Side-chain edits at a nanobody interface with an MmyB-like domain

The starting design was a 116-residue nanobody (VHH) directed at a Bifidobacterium MmyB-like transcription regulator ligand binding domain-containing protein. All structures and binding effects described here were computed, not measured in a laboratory.

Target sequence: MEFQPMIHPRIHRTHPDIDQQDILEVWRNALVSAPVINSQGSRKVWLTLGFDGQGRLMELASVNDDARLWMVFHAMTPPSRKTLREFLTRGRD

Starting nanobody: QVQLQESGGGLVQPGGSLRLSCAASGDISSAVVMGWYRQSPGKQRELVATITRDGSTYHVYSVKGRFTISRENAKNAWYLQMNSLKPEDTGVYYCHAYGITNEESWGQGTQVTVSS

Computed backbone of the complex, before any changes:
Amino acid sequence: MEFQPMIHPRIHRTHPDIDQQDILEVWRNALVSAPVINSQGSRKVWLTLGFDGQGRLMELASVNDDARLWMVFHAMTPPSRKTLREFLTRGRD
Amino acid sequence: QVQLQESGGGLVQPGGSLRLSCAASGDISSAVVMGWYRQSPGKQRELVATITRDGSTYHVYSVKGRFTISRENAKNAWYLQMNSLKPEDTGVYYCHAYGITNEESWGQGTQVTVSS
Repeated sequence: MEFQPMIHPRIHRTHPDIDQQDILEVWRNALVSAPVINSQGSRKVWLTLGFDGQGRLMELASVNDDARLWMVFHAMTPPSRKTLREFLTRGRD
Repeated sequence: QVQLQESGGGLVQPGGSLRLSCAASGDISSAVVMGWYRQSPGKQRELVATITRDGSTYHVYSVKGRFTISRENAKNAWYLQMNSLKPEDTGVYYCHAYGITNEESWGQGTQVTVSS
């Protein structure tokens, strides 16, 4: 992803083992990103999988108000089953 | 139960090439991320490259442009093409699969040695 996102400060407060640098590493080195199927409201939610600098597989959720303004509002490691299933079903086979 | 087996390792001179293969037995229909790790002497195991089922790939900076991960859709197999090999690429290479319930499967490893 080309632009550095804003990161919601609540993420670290609720997940003390995930800091801003961990999230930025996942963002810069995103393995795969996709919009949430059946998004509702004025913003699309994007799910991202990637590895942080510690080798943990992490999921991020983000929104974009403008093509250049990204906000990461959720981060979780290991990823949820729902997120992993989303990317399993997107396979080309 | 998934079992992974690597092949293709060996001894090669600097600048040479090797192609590693990972063959999976059993049901890998739940695997979301497939990949390769390596462990150099005296170091911890580190990620090298990954591929998702939709074909998206990731390569760590130290191998980008030299190594290419790929998968074969008709087989439960994925590969690591290693070109322009350097002595620092020496290590044991492990194939890896990450499943939908966060389960991980590992191969036994194949030795890659880059030395003149």

Numbering runs sequentially along each chain rather than by an antibody scheme, and residues belong to the nanobody unless marked as the target's. V32, R53 and I100, one from each CDR, lay against a target helix bearing R81, L84, R85 and L88. V33, L47, T50, T52, Y58 and Y98 covered target N29 and the strand residues L31, V32, F51 and L57. N102 met the target's P78–P79 loop, while R53 and R71 formed salt bridges with target D93. Each variant was built on, and compared with, the best design so far, called the template.

1. After S to R at position 29 (CDR1) and G to L at 99 (CDR3), the predicted interface was far more stable. Old and new residues alike only grazed the target, at L88 and L84 respectively, although R29 also reached target D93. Such faint contacts did not explain the gain, and neither edit was tested alone. This variant became the template.

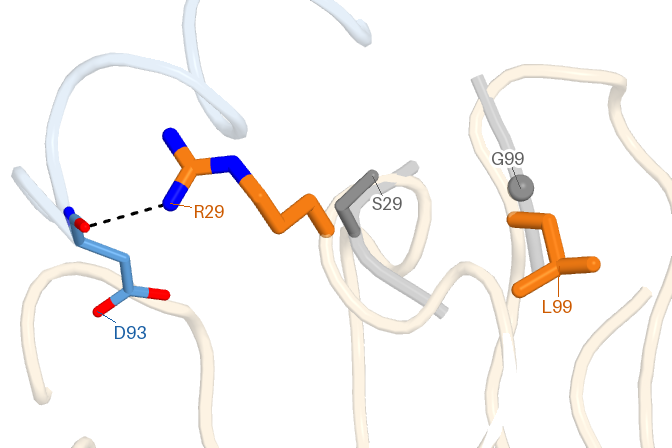
The edits at 29 and 99 with target D93, showing old side chains in gray, new ones in orange and the target in blue. Each close-up shows one of several predicted models, with close polar atoms joined by dashes; the text follows the consensus of the predictions, so the two can differ.

2. The variant with R to A at position 53 (CDR2) was a stronger predicted binder than the template. Alanine gave up the salt bridge to target D93 but still rested on target L88, and V33 regained contact with target L31. A small nonpolar group apparently suited this spot better than a long, charged one. The edit was kept.

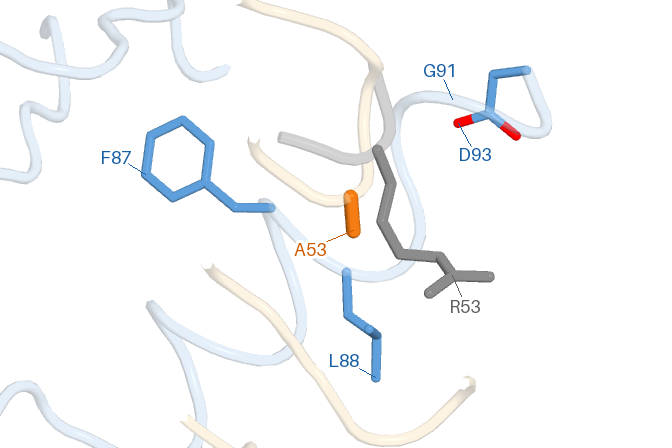
R to A at 53, with target F87, L88, G91 and D93.

3. Changing I to V at position 100 (CDR3) left predicted binding about where it was. The shorter valine lost target R81 but held target L84, R85 and L88, suggesting that isoleucine's extra carbon was dispensable. The template retained isoleucine.

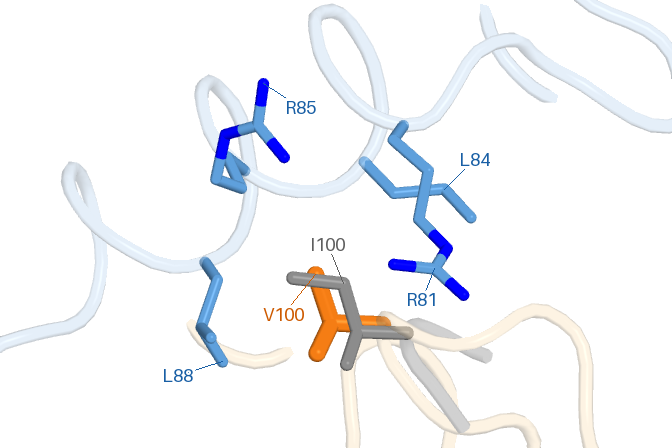
I to V at 100, with target R81, L84, R85 and L88.

4. Following T to F at position 57 (CDR2), the complex showed severely impaired binding in the model. Threonine had brushed target L31, whereas the ring found no lasting partner, and V33 also lost that leucine. The bulk may have disturbed neighbouring packing. The edit was discarded.

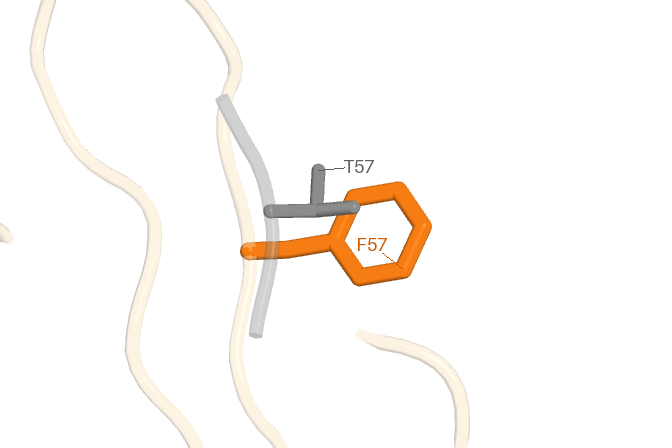
T to F at 57, with no target residue near enough to be drawn.

5. The variant with V to I at position 33, T to L at 52, I to F at 100 and N to D at 102 showed much poorer predicted binding. The original residues had engaged the target's L31, V32, helix and proline loop, respectively. The variant could not be placed reliably, so no single edit could be blamed, and none was kept.

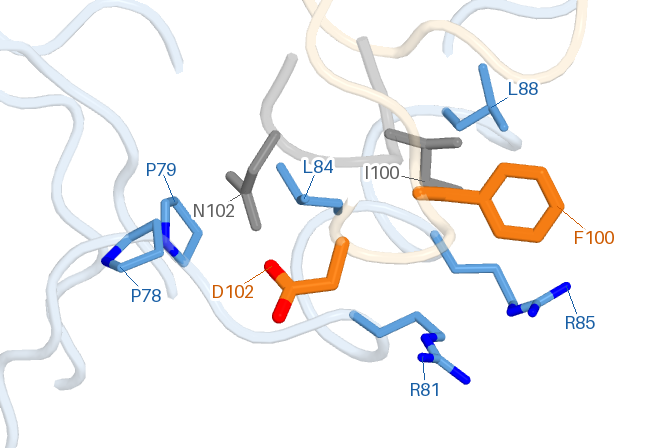
I to F at 100 and N to D at 102, with target P78, P79, R81, L84, R85 and L88.

6. With R to L at position 29, S to V at 56, Y to F at 58 and Y to N at 98, the design was predicted to underperform the template badly. Y58 lost the hydroxyl available to hydrogen-bond with target N29, and position 98 lost the ring that had covered target L57. Either might have mattered, but no dependable binding geometry emerged. The template stood.

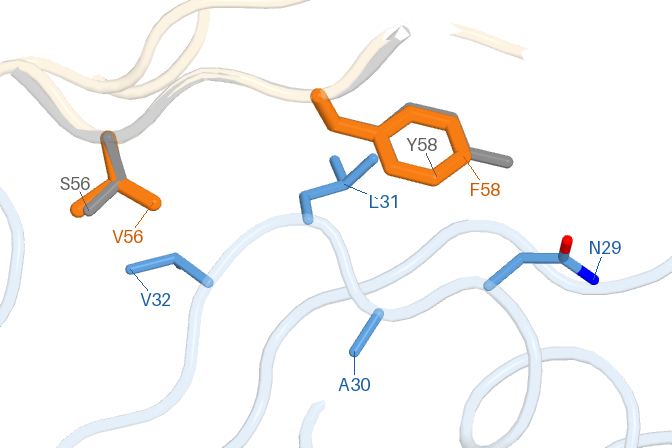
Y to F at 58 and S to V at 56, overlaid on the template's pose, with target N29, A30, L31 and V32.

7. After T to S at position 50 and Y to F at 58, both in CDR2, the modelled interface was far less stable. Lacking threonine's methyl group, serine only skimmed target L31. Phenylalanine still lay against target N29 and L31 but could not hydrogen-bond to N29. Both losses plausibly contributed, and the pair was dropped.

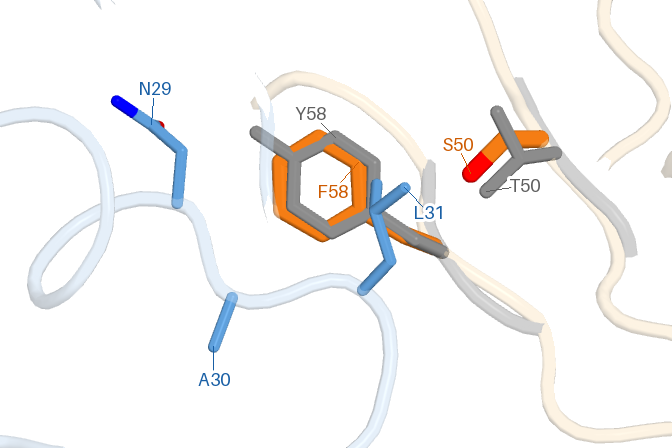
Y to F at 58 and T to S at 50, with target N29, A30 and L31.

8. The variant with R to K at position 29, T to I at 52, Y to W at 98 and I to V at 100 was a stronger predicted binder than the template. I52 added target L31 to its contact with target V32, and the broader W98 ring spanned target F51 as well as L57. K29 remained peripheral, and V100 had been neutral alone. Fuller hydrophobic coverage of the target's strands was therefore a likely, though not isolated, cause. All four edits entered the template.

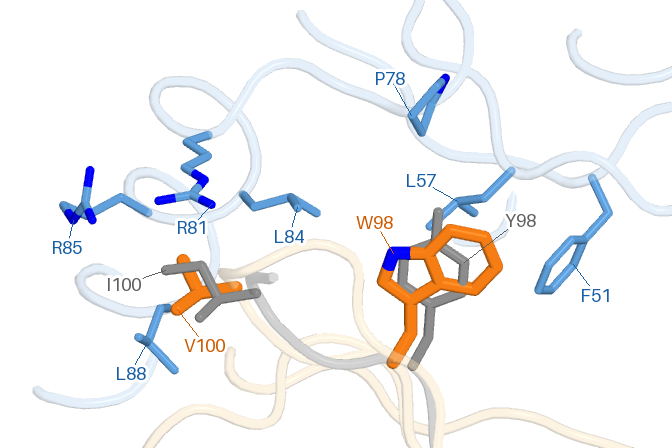
I to V at 100 and Y to W at 98, with target F51, L57, P78, R81, L84, R85 and L88.

9. Together, V to I at position 32, T to I at 50, D to L at 54 and Y to G at 58 pushed predicted binding sharply downward. I32 and L54 each gained target F87, and I50 kept target L31. Glycine, however, abandoned the tyrosine's packing and its hydrogen bond to target N29, while L47, A53 and S56 also lost contacts. These losses seemingly outweighed the new packing, and the set was discarded.

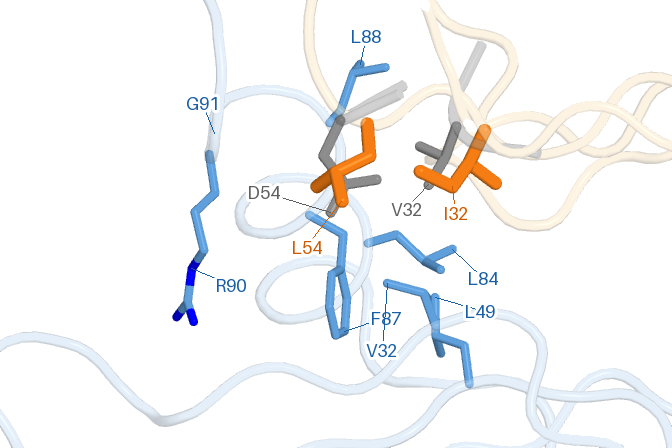
V to I at 32 and D to L at 54, with target residues including L84, F87, L88 and R90.

10. Following A to I at position 31, I to T at 52, A to S at 53 and D to G at 54, the complex showed impaired predicted binding. S53 traded packing on target L88 for a hydrogen bond to the backbone of target F87. T52 lost target L31, G54 lost target R90, and I31 stayed marginal. The new bond apparently did not repay the lost packing, and the template was unchanged.

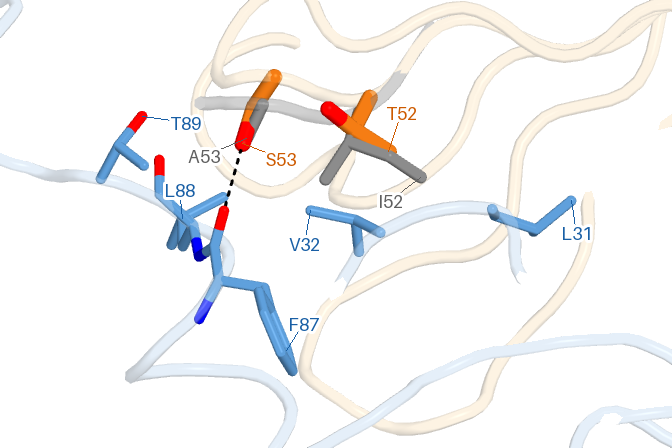
A to S at 53 and I to T at 52, with target L31, V32, F87, L88 and T89.

11. The variant with I to T at position 52, D to R at 54, V to I at 100 and E to Q at 104 showed poorer computed binding. T52 again lost target L31, and R54 set a positive charge against target R90. I100 missed target L88, while position 104 stayed out of contact. The repeated decline with T52 was consistent with a preference for isoleucine, without proving it. No edit was retained.

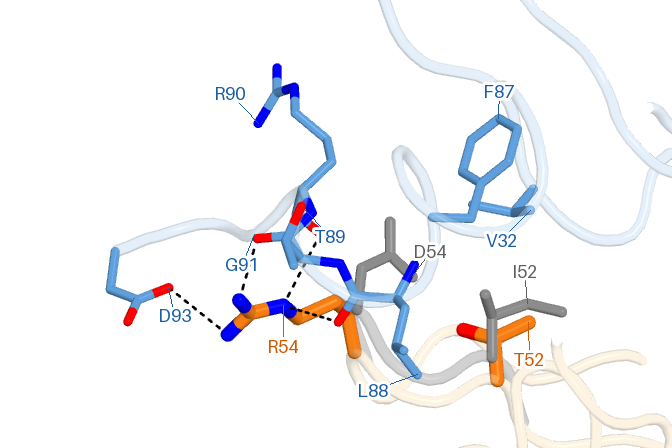
D to R at 54 and I to T at 52, with target residues including V32, F87, R90 and D93.

12. With N to G at position 102 (CDR3), the design was predicted to fall far short of the template. Asparagine had packed against target P78 and hydrogen-bonded to the backbone of target P79; glycine did neither, merely grazing target R81 and L84. Across the interface, S56 lost target V32 and Y58 lost its hydrogen bond, suggesting that N102 steadied the whole arrangement. Asparagine was retained.

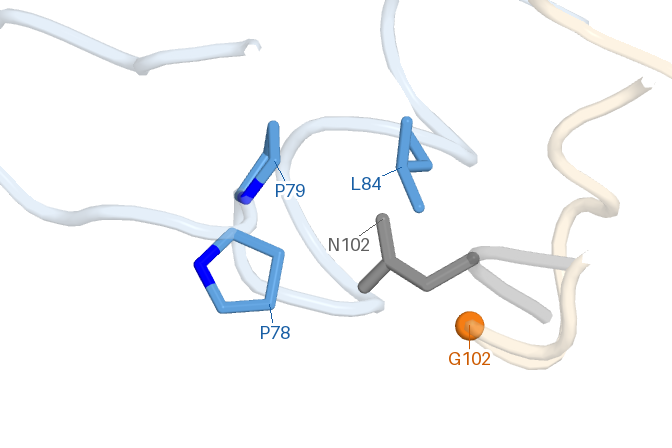
N to G at 102, with target P78, P79 and L84.

13. After N to S at position 102, the predicted interface was far less stable. Serine preserved the hydrogen bond to target P79 but not the packing on target P78, and D54 and S56 lost their contacts. As with glycine, W98 picked up target P78 without rescuing the design. The site seemed to need asparagine's size and shape as well as a hydrogen bond, so the template stood.

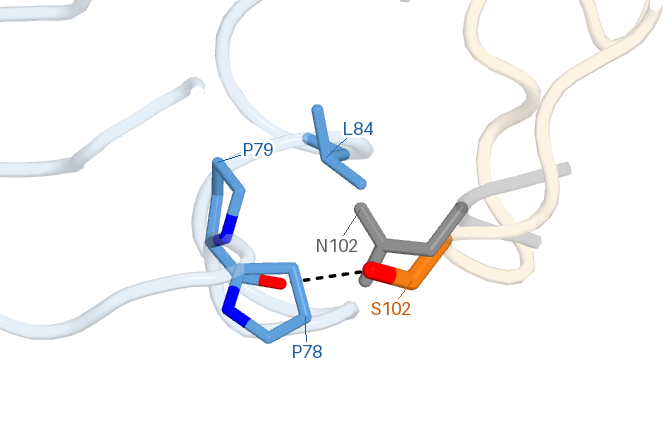
N to S at 102, with target P78, P79 and L84.

14. The variant with A to Y at position 53 was a much weaker predicted binder than the template. The ring added target F87 and G91 to alanine's contact with target L88, but T50, D54 and S56 all lost their partners. It probably wedged CDR2 away from the target, in keeping with alanine's earlier advantage over arginine. Alanine stayed.

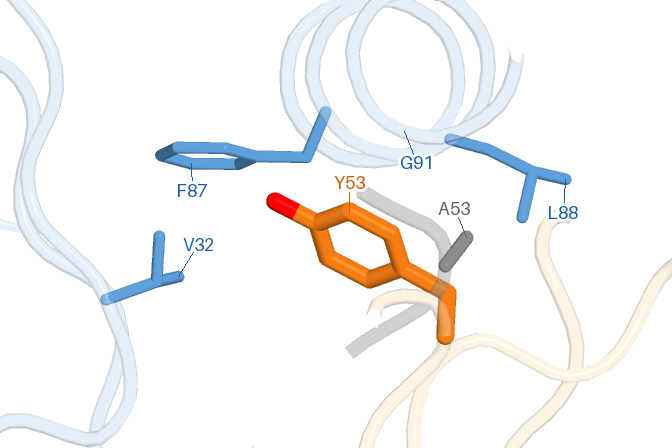
A to Y at 53, with target V32, F87, L88 and G91.

15. Combining I to T at position 52, D to W at 54, T to I at 57 and N to L at 102 drove predicted binding steeply downward. The edits removed the isoleucine covering target L31, the aspartate beside target R90 and the amide at the target's proline loop. With the variant's placement uncertain, their effects could not be separated. None was kept.

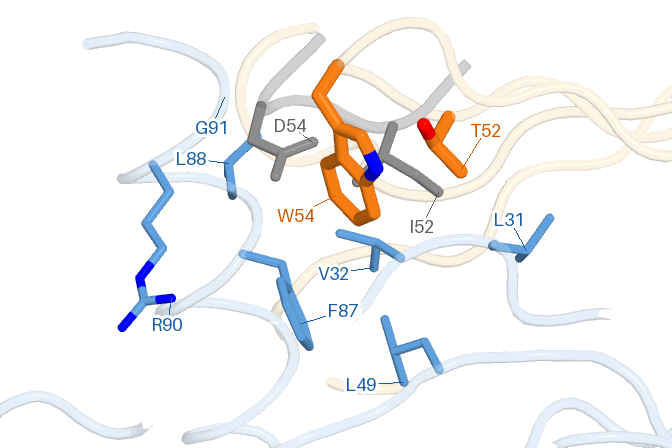
D to W at 54 and I to T at 52, with target residues including L31, V32, F87 and R90.

16. Following A to L at position 31 and V to K at 100, the complex showed greatly impaired predicted binding. A31 had only brushed target L88, whereas V100 had sat against target L84, R85 and L88. Lysine may have suited those leucines and the nearby arginines poorly, but no trustworthy model of the contacts was obtained. Both edits were dropped.

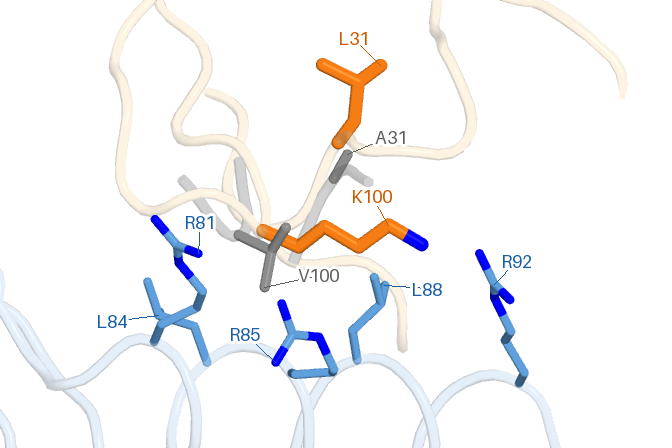
V to K at 100 and A to L at 31, with target R81, L84, R85, L88 and R92.

17. The variant with V to Y at both positions 32 and 33 (CDR1) showed much poorer predicted binding. V32 had nestled against target L84 and L88, and V33 had lightly touched target L31 and L57. Two rings may have overfilled this space, although no reliable arrangement was found to confirm it. The template remained.

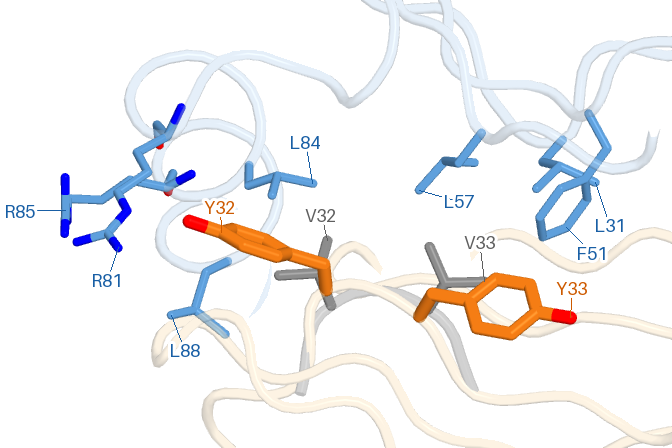
V to Y at 32 and 33, overlaid on the template's pose, with target residues including L31, L57, L84 and L88.

The best design was variant 8, carrying K29, I52, A53, W98, L99 and V100. Its interface was modelled with confidence, and its predicted binding far exceeded that of the starting design.

Final nanobody: QVQLQESGGGLVQPGGSLRLSCAASGDIKSAVVMGWYRQSPGKQRELVATIIADGSTYHVYSVKGRFTISRENAKNAWYLQMNSLKPEDTGVYYCHAWLVTNEESWGQGTQVTVSS

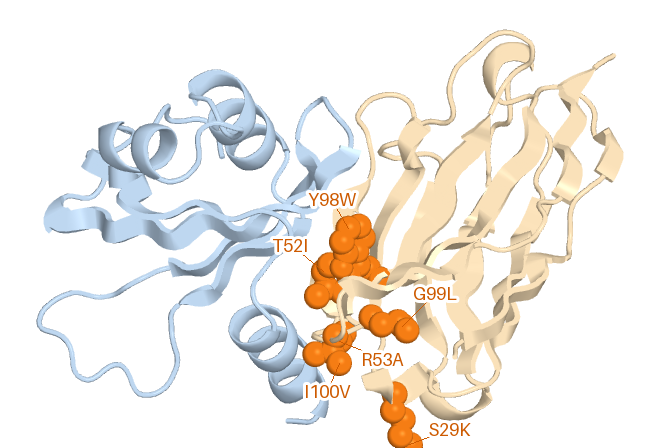
The final complex, with the target in pale blue, the nanobody in pale orange and side chains differing from the start as orange spheres.

For this target, the predictions favored compact nonpolar side chains against the helix at target L84 and L88: valine at 32, alanine at 53, and valine or isoleucine at 100. Over target L31, V32, F51 and L57 they favored fuller coverage by L47, T50, I52 and W98, although the last two were gained only in combination. Polar contacts flanked this surface, with N102 at target P78 and P79 and, less directly tested, Y58 at target N29; D54 lay against target R90. The predictions argued against shrinking residue 102, placing a long or bulky side chain at 53, or adding a ring at 57. More tentatively, they disfavored rings at 32 and 33, lysine at 100 and loss of the Y58 hydroxyl. Extra contacts at one position were no advantage when neighbouring ones were lost.